Mutations at the interface between a nanobody and putative phosphoserine phosphatase 2

Target, putative phosphoserine phosphatase 2 from Hydrogenobacter thermophilus: MKRLYLVRHAQSEYNEKGIFQGRLDSDLTPLGFVQARLLAREFLKKKVDIIYSSPQRRAYKTALTISDMLGTQLVVDERLREMSFGEYEGKHFWSMLEAHKDVFLNWLSNPVKHPLPTQESMEEFEKRVRSFLEDVKSSHYQNMLIVAHGGTLHAIVCLLTGIGLENLWNIHMDNAGITEIHMEGEKSTLVYLNKLCHTRQLT

Starting binder, a 115-residue nanobody: QLQLVESGGGLVQAGGSMRLSCAASRNIIVFIMGWHRQAPGKQRELVAKIFLTNPEYADSVKGRFTISRDNTKNTVYLQMNSLKVEDTAVYYCAAKFMFTNQLYWGQGTQVTVSS

The site combines a hydrophobic helical surface of the target (Phe93, Trp94, Phe104, Trp107, Leu108), a loop from Trp169 to Asn175, and residues between Arg8 and Phe20. The binder's CDR1 lies mainly against the helical surface, CDR2 meets the loop, and CDR3 reaches all three regions. Numbering is sequential along each chain, not by an antibody scheme. Structures and binding changes alike are computed predictions, not measurements. Each design is made from, and compared with, the best design so far.

The first design is R26Y/F51K/L52Q. Binder Arg26 rests on target Trp94 and forms a salt bridge with Glu98, while Phe51 covers target Asn170, Ile171 and His172, and Leu52 touches Asn170. The predicted effect is weaker binding, so the starting design stays. Tyr26 lies against target Trp94 and Glu98, Lys51 hydrogen-bonds to the Trp169 backbone, and Gln52 has no stable partner. Lost aromatic packing on the loop may contribute.

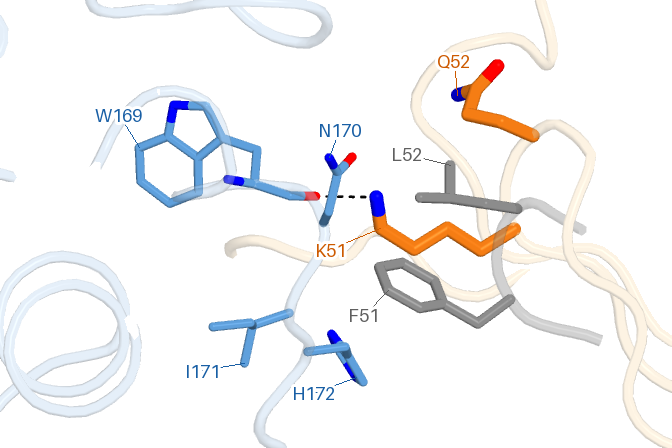
F51K/L52Q beside target Trp169 to His172, with old side chains gray, new ones orange and target residues blue. Each close-up shows one of several predicted models, with close polar atoms joined by dashes; the text goes by what most predictions agree on, which may be fewer bonds.

F31Y/Q102A alters a ring that contacts target Trp94 and an amide that hydrogen-bonds to the target's Glu16 backbone. Computed affinity goes down, and the pair is dropped. Tyr31 makes no lasting contact, and Ala102 only grazes target Asn15. Either loss could be responsible.

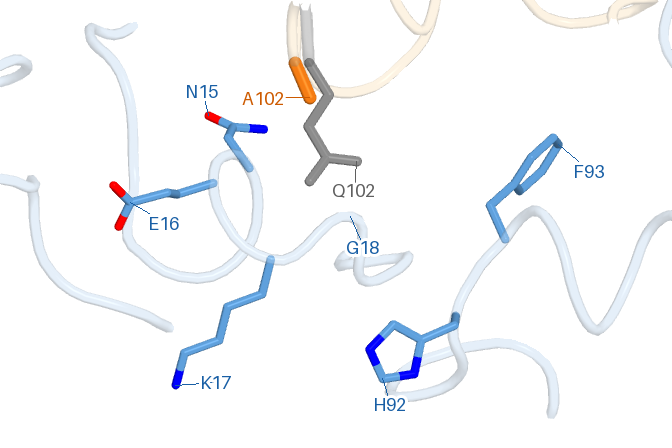
Q102A with target Asn15, Glu16 and Gly18.

R26S removes the arginine that meets target Trp94 and Glu98. The binder is expected to hold the target much as before, and Arg26 is retained. Serine hardly reaches either partner, suggesting that the salt bridge is dispensable or offset by new contacts, such as binder Ile29 on target Leu105.

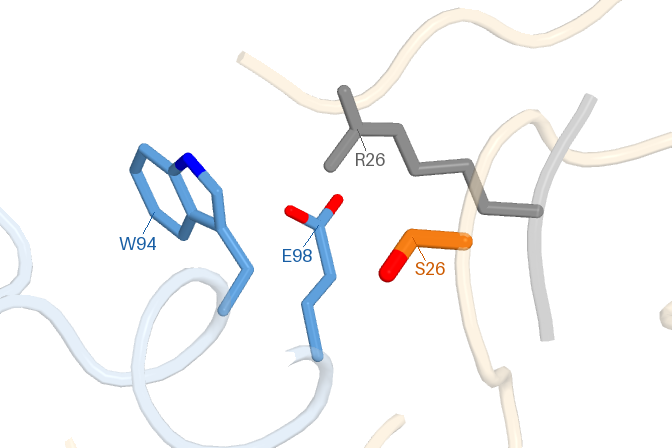
R26S with target Trp94 and Glu98.

F97Y adds a hydroxyl to the CDR3 ring lying against target Phe93. It renders the modelled binder less sticky and is discarded. Tyr97 still meets Phe93, but binder Asn101 loses its hydrogen bond to target Arg8. The larger side chain may disturb the seating of CDR3.

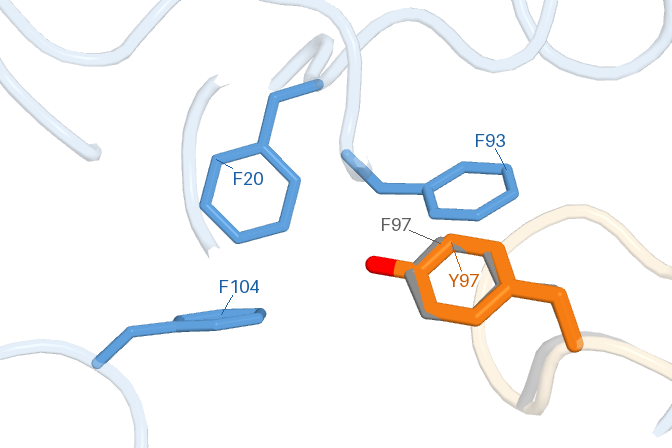
F97Y with target Phe20, Phe93 and Phe104.

L52R/Q102L replaces the leucine on target Asn170 and the glutamine bonded to the target's Glu16 backbone. Predicted binding improves, making this the best design so far. Arg52 hydrogen-bonds to target Asn170 and the backbones of Leu108 and Trp169, whereas Leu102 only brushes Asn15, Glu16 and Gly18. Arginine's reach and hydrogen-bond donors plausibly suit these backbone carbonyls, although neither mutation is tested alone.

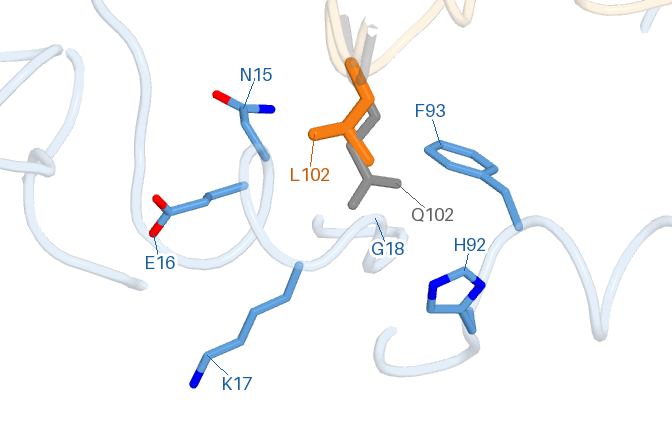
Q102L with target Asn15, Glu16 and Gly18.

F97N puts a small amide in place of the ring on target Phe93. Computed affinity goes up, and the mutation is carried forward. Asn97 keeps the Phe93 contact, while binder Ile29 gains packing on target Leu97 and binder Arg52 on target Leu108. Taken with F97Y, this suggests that less bulk here lets the neighboring loops settle.

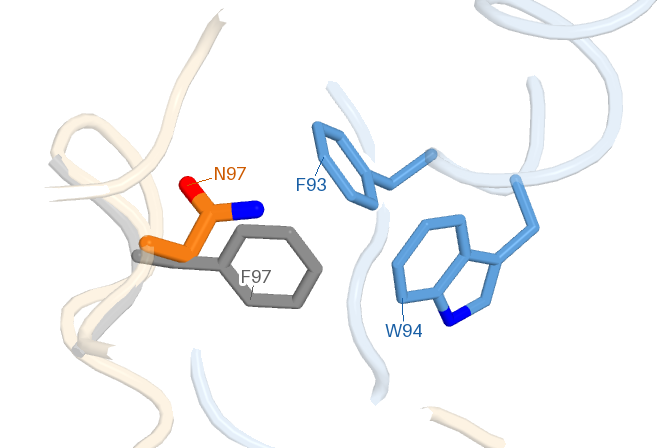
F97N with target Phe93 and Trp94.

K96Q neutralizes the CDR3 lysine that forms a salt bridge with target Asp174. The binder is predicted to bind about as avidly as before, so Lys96 stays. Gln96 hydrogen-bonds to the same aspartate, and a neutral polar partner appears sufficient.

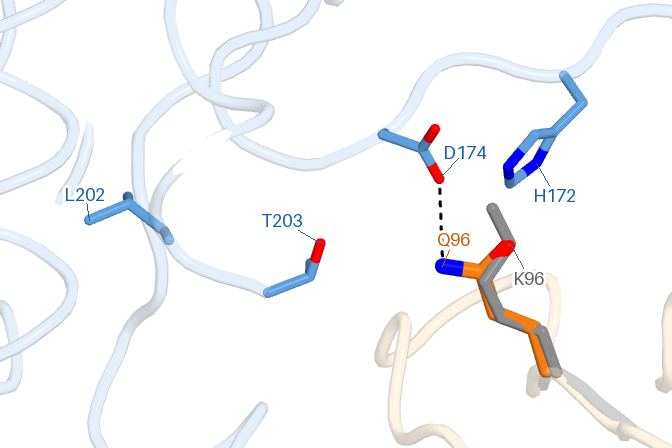
K96Q with target His172 and Asp174.

I29N/F31Y/F99K changes three hydrophobic residues. Binder Ile29 touches target Leu97 and Leu105, and Phe31 touches target Phe93 and Trp94. Binder Phe99 sits among target Phe20, Trp107, Leu108 and Trp169, with its backbone bonded to Arg8. The modelled binder becomes far less sticky, and the design is rejected. It adopts a different pose in which none of the new residues holds a contact. The cost of placing lysine's charge in an aromatic pocket is a likely contributor.

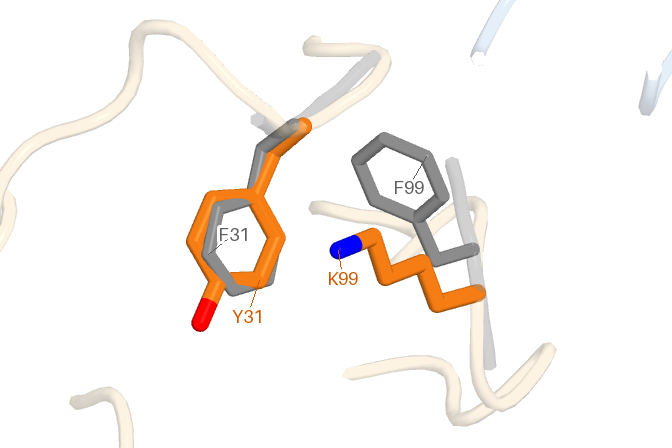
F99K and F31Y, with the old binder laid onto the new pose and no target residue close enough to draw.

I29V/V30A/I32V trims CDR1, where Ile29 contacts target Leu97 and Leu105, Val30 contacts target Phe93 and Leu97, and Ile32 contacts target His172. Predicted binding improves, and all three mutations are kept. Val29 retains Leu105, Ala30 retains Phe93, and Val32 retains His172. Binder Arg52 regains its bond to the target's Trp169 backbone, and binder Phe99 again meets target Phe104. A slimmer CDR1 may let the other loops fit better.

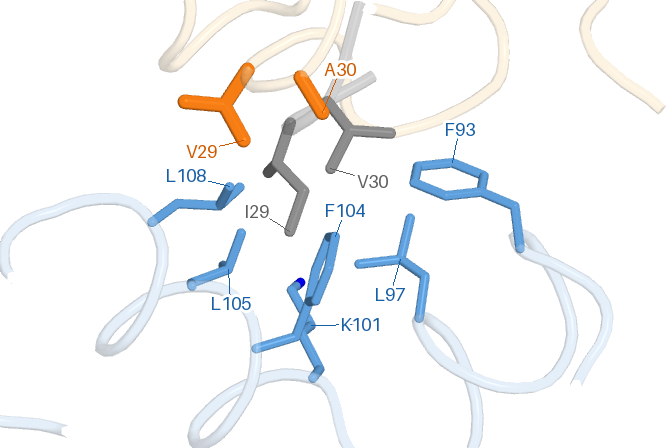
I29V/V30A with target Phe93, Leu97 and Leu105.

R26V/N97L replaces the arginine on target Trp94 and Glu98 and the asparagine on target Phe93. Computed affinity falls, and neither mutation is kept. Val26 touches Glu98 and the new leucine touches Phe93, but binder Leu2 and Phe31 come away from target Trp94, and Phe31 also leaves Phe93. Because R26S is tolerated in the starting design, the leucine is the likelier cause, though this is not isolated.

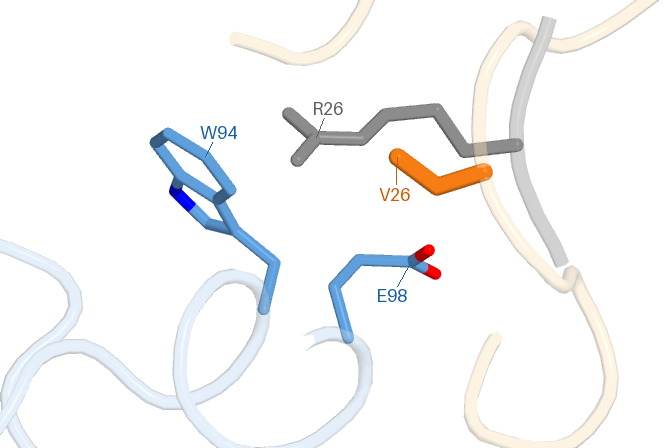
R26V with target Trp94 and Glu98.

F51M exchanges the CDR2 ring on target Asn170, Ile171 and His172 for a flexible chain. The binder is expected to bind less avidly, so Phe51 remains. Met51 reaches the same residues, but binder Arg52 loses its bond to the target's Trp169 backbone. A flat, rigid ring may brace this region better.

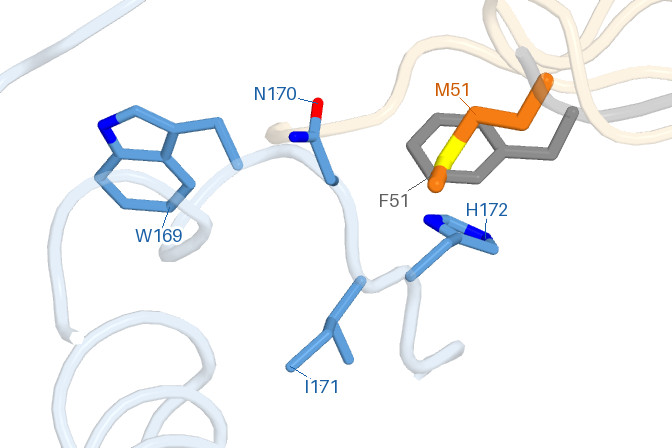
F51M with target Trp169 to His172.

V32Y/R52H/F99Y alters the valine on target His172, the arginine bonded to target Trp169 and Asn170, and the phenylalanine in the aromatic pocket. These mutations leave the binder far less sticky in the prediction and are discarded. No reliable pose emerges, so contacts cannot explain the result.

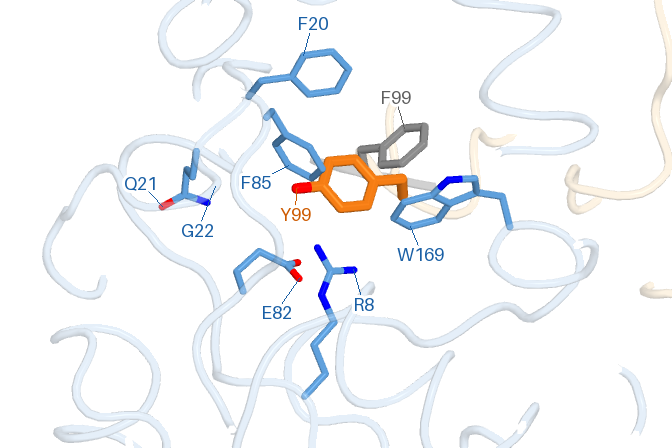
F99Y with target Arg8, Phe20 and Trp169.

K49W/R52L/N97W changes a CDR2 lysine with no stable target contact, the arginine bonded to target Trp169 and Asn170, and the asparagine on target Phe93. Predicted binding drops sharply, and the best design so far stands. Trp49 meets target His172, Leu52 touches Asn170 without hydrogen bonding, and Trp97 spreads over target Phe93, Leu97 and Phe104. The added packing apparently cannot offset the lost arginine bonds, crowding at position 97, or both.

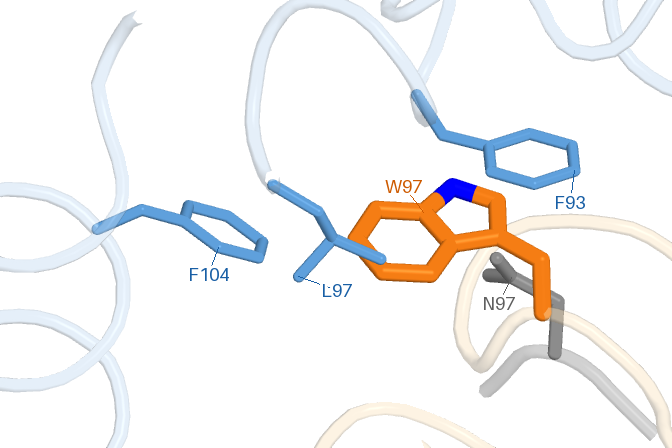
N97W with target Phe93, Leu97 and Phe104.

A30V restores the original valine where alanine touches target Phe93. Computed affinity holds steady, and Ala30 stays. Val30 contacts target Leu97 and Phe104 instead. Either small residue seems to fit, so V30A alone probably does not explain the earlier CDR1 gain.

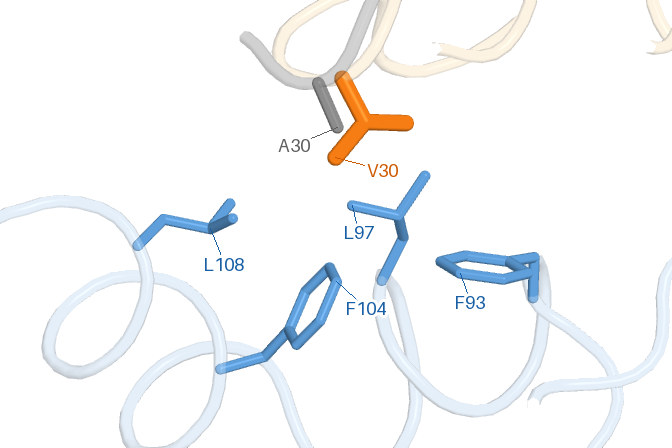
A30V with target Phe93, Leu97 and Phe104.

F51S removes the ring covering target Asn170, Ile171 and His172. The binder is predicted to bind less avidly, and the mutation is dropped. Ser51 scarcely reaches Asn170 and His172, and binder Arg52 again loses its bond to the target's Trp169 backbone. As with methionine, this points to a need for the ring's broad face.

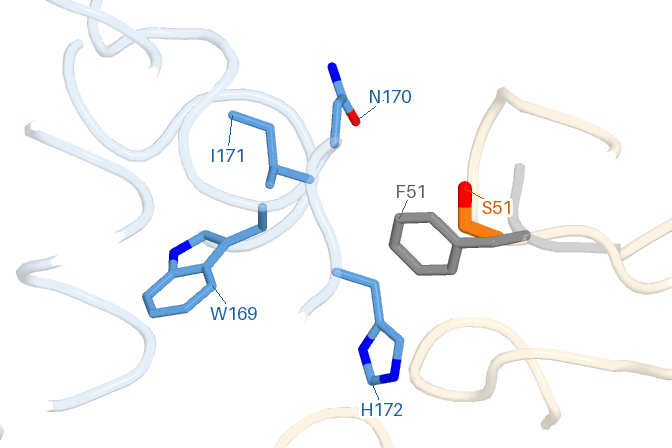
F51S with target Trp169 to His172.

M98F places a ring in CDR3 where methionine lies against target Trp169. The modelled binder is no more or less sticky, and Met98 is retained. Phe98 leans on target Leu108 instead, apparently trading one hydrophobic contact for a comparable one.

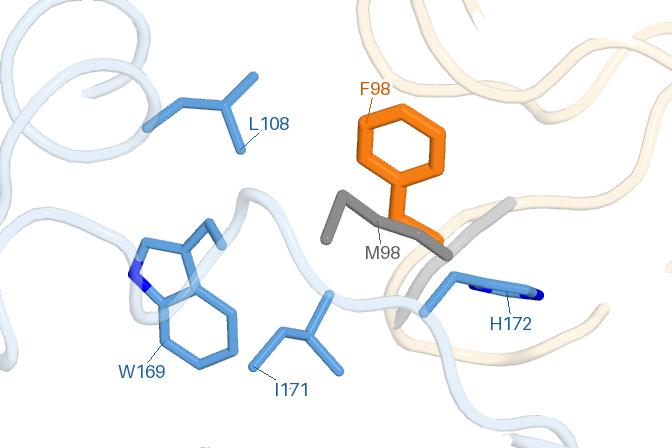
M98F with target Leu108 and Trp169.

P55T/K96Q changes a CDR2 proline with no lasting target contact and the lysine paired with target Asp174. The pair does essentially nothing to predicted binding and is not adopted. Thr55 also finds no partner, and Gln96 hydrogen-bonds to Asp174 while binder Asn101 loses its own bond to that residue. The charge at position 96 again seems optional.

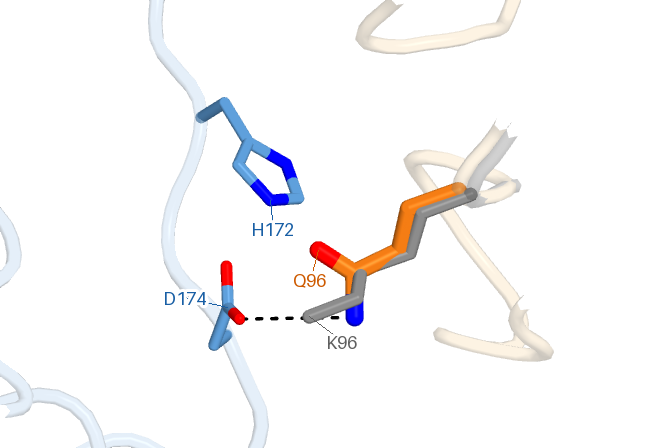
K96Q with target His172 and Asp174.

The best design overall carries I29V/V30A/I32V/L52R/F97N/Q102L. It is predicted to bind far better than the starting design, and its interface is modelled with confidence.

Final sequence: QLQLVESGGGLVQAGGSMRLSCAASRNIVAFVMGWHRQAPGKQRELVAKIFRTNPEYADSVKGRFTISRDNTKNTVYLQMNSLKVEDTAVYYCAAKNMFTNLLYWGQGTQVTVSS

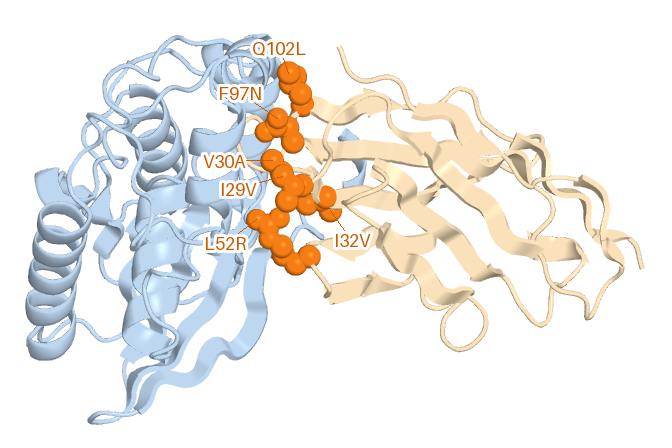
The whole final complex, with the target pale blue, the binder pale orange and side chains that differ from the start as orange spheres.

The predictions favor a binder anchored by Phe99 in the pocket formed by target Phe20, Phe104, Trp107, Leu108 and Trp169, although Phe99 is only ever replaced alongside other mutations. In CDR2, they favor a phenyl ring at position 51 across target Asn170 to His172, with Arg52 hydrogen-bonding to the same loop. Binder position 96 suits a polar partner for target Asp174, charged or neutral, and position 97 suits a small amide beside target Phe93. In CDR1, compact hydrophobic residues at 29, 30 and 32 accompany Phe31 on target Phe93 and Trp94. Binder positions 26 and 98 tolerate some change. The predictions disfavor bulk at 97, loss of the ring at 51, and combinations that remove Arg52 or add charge or polarity at 31 or 99.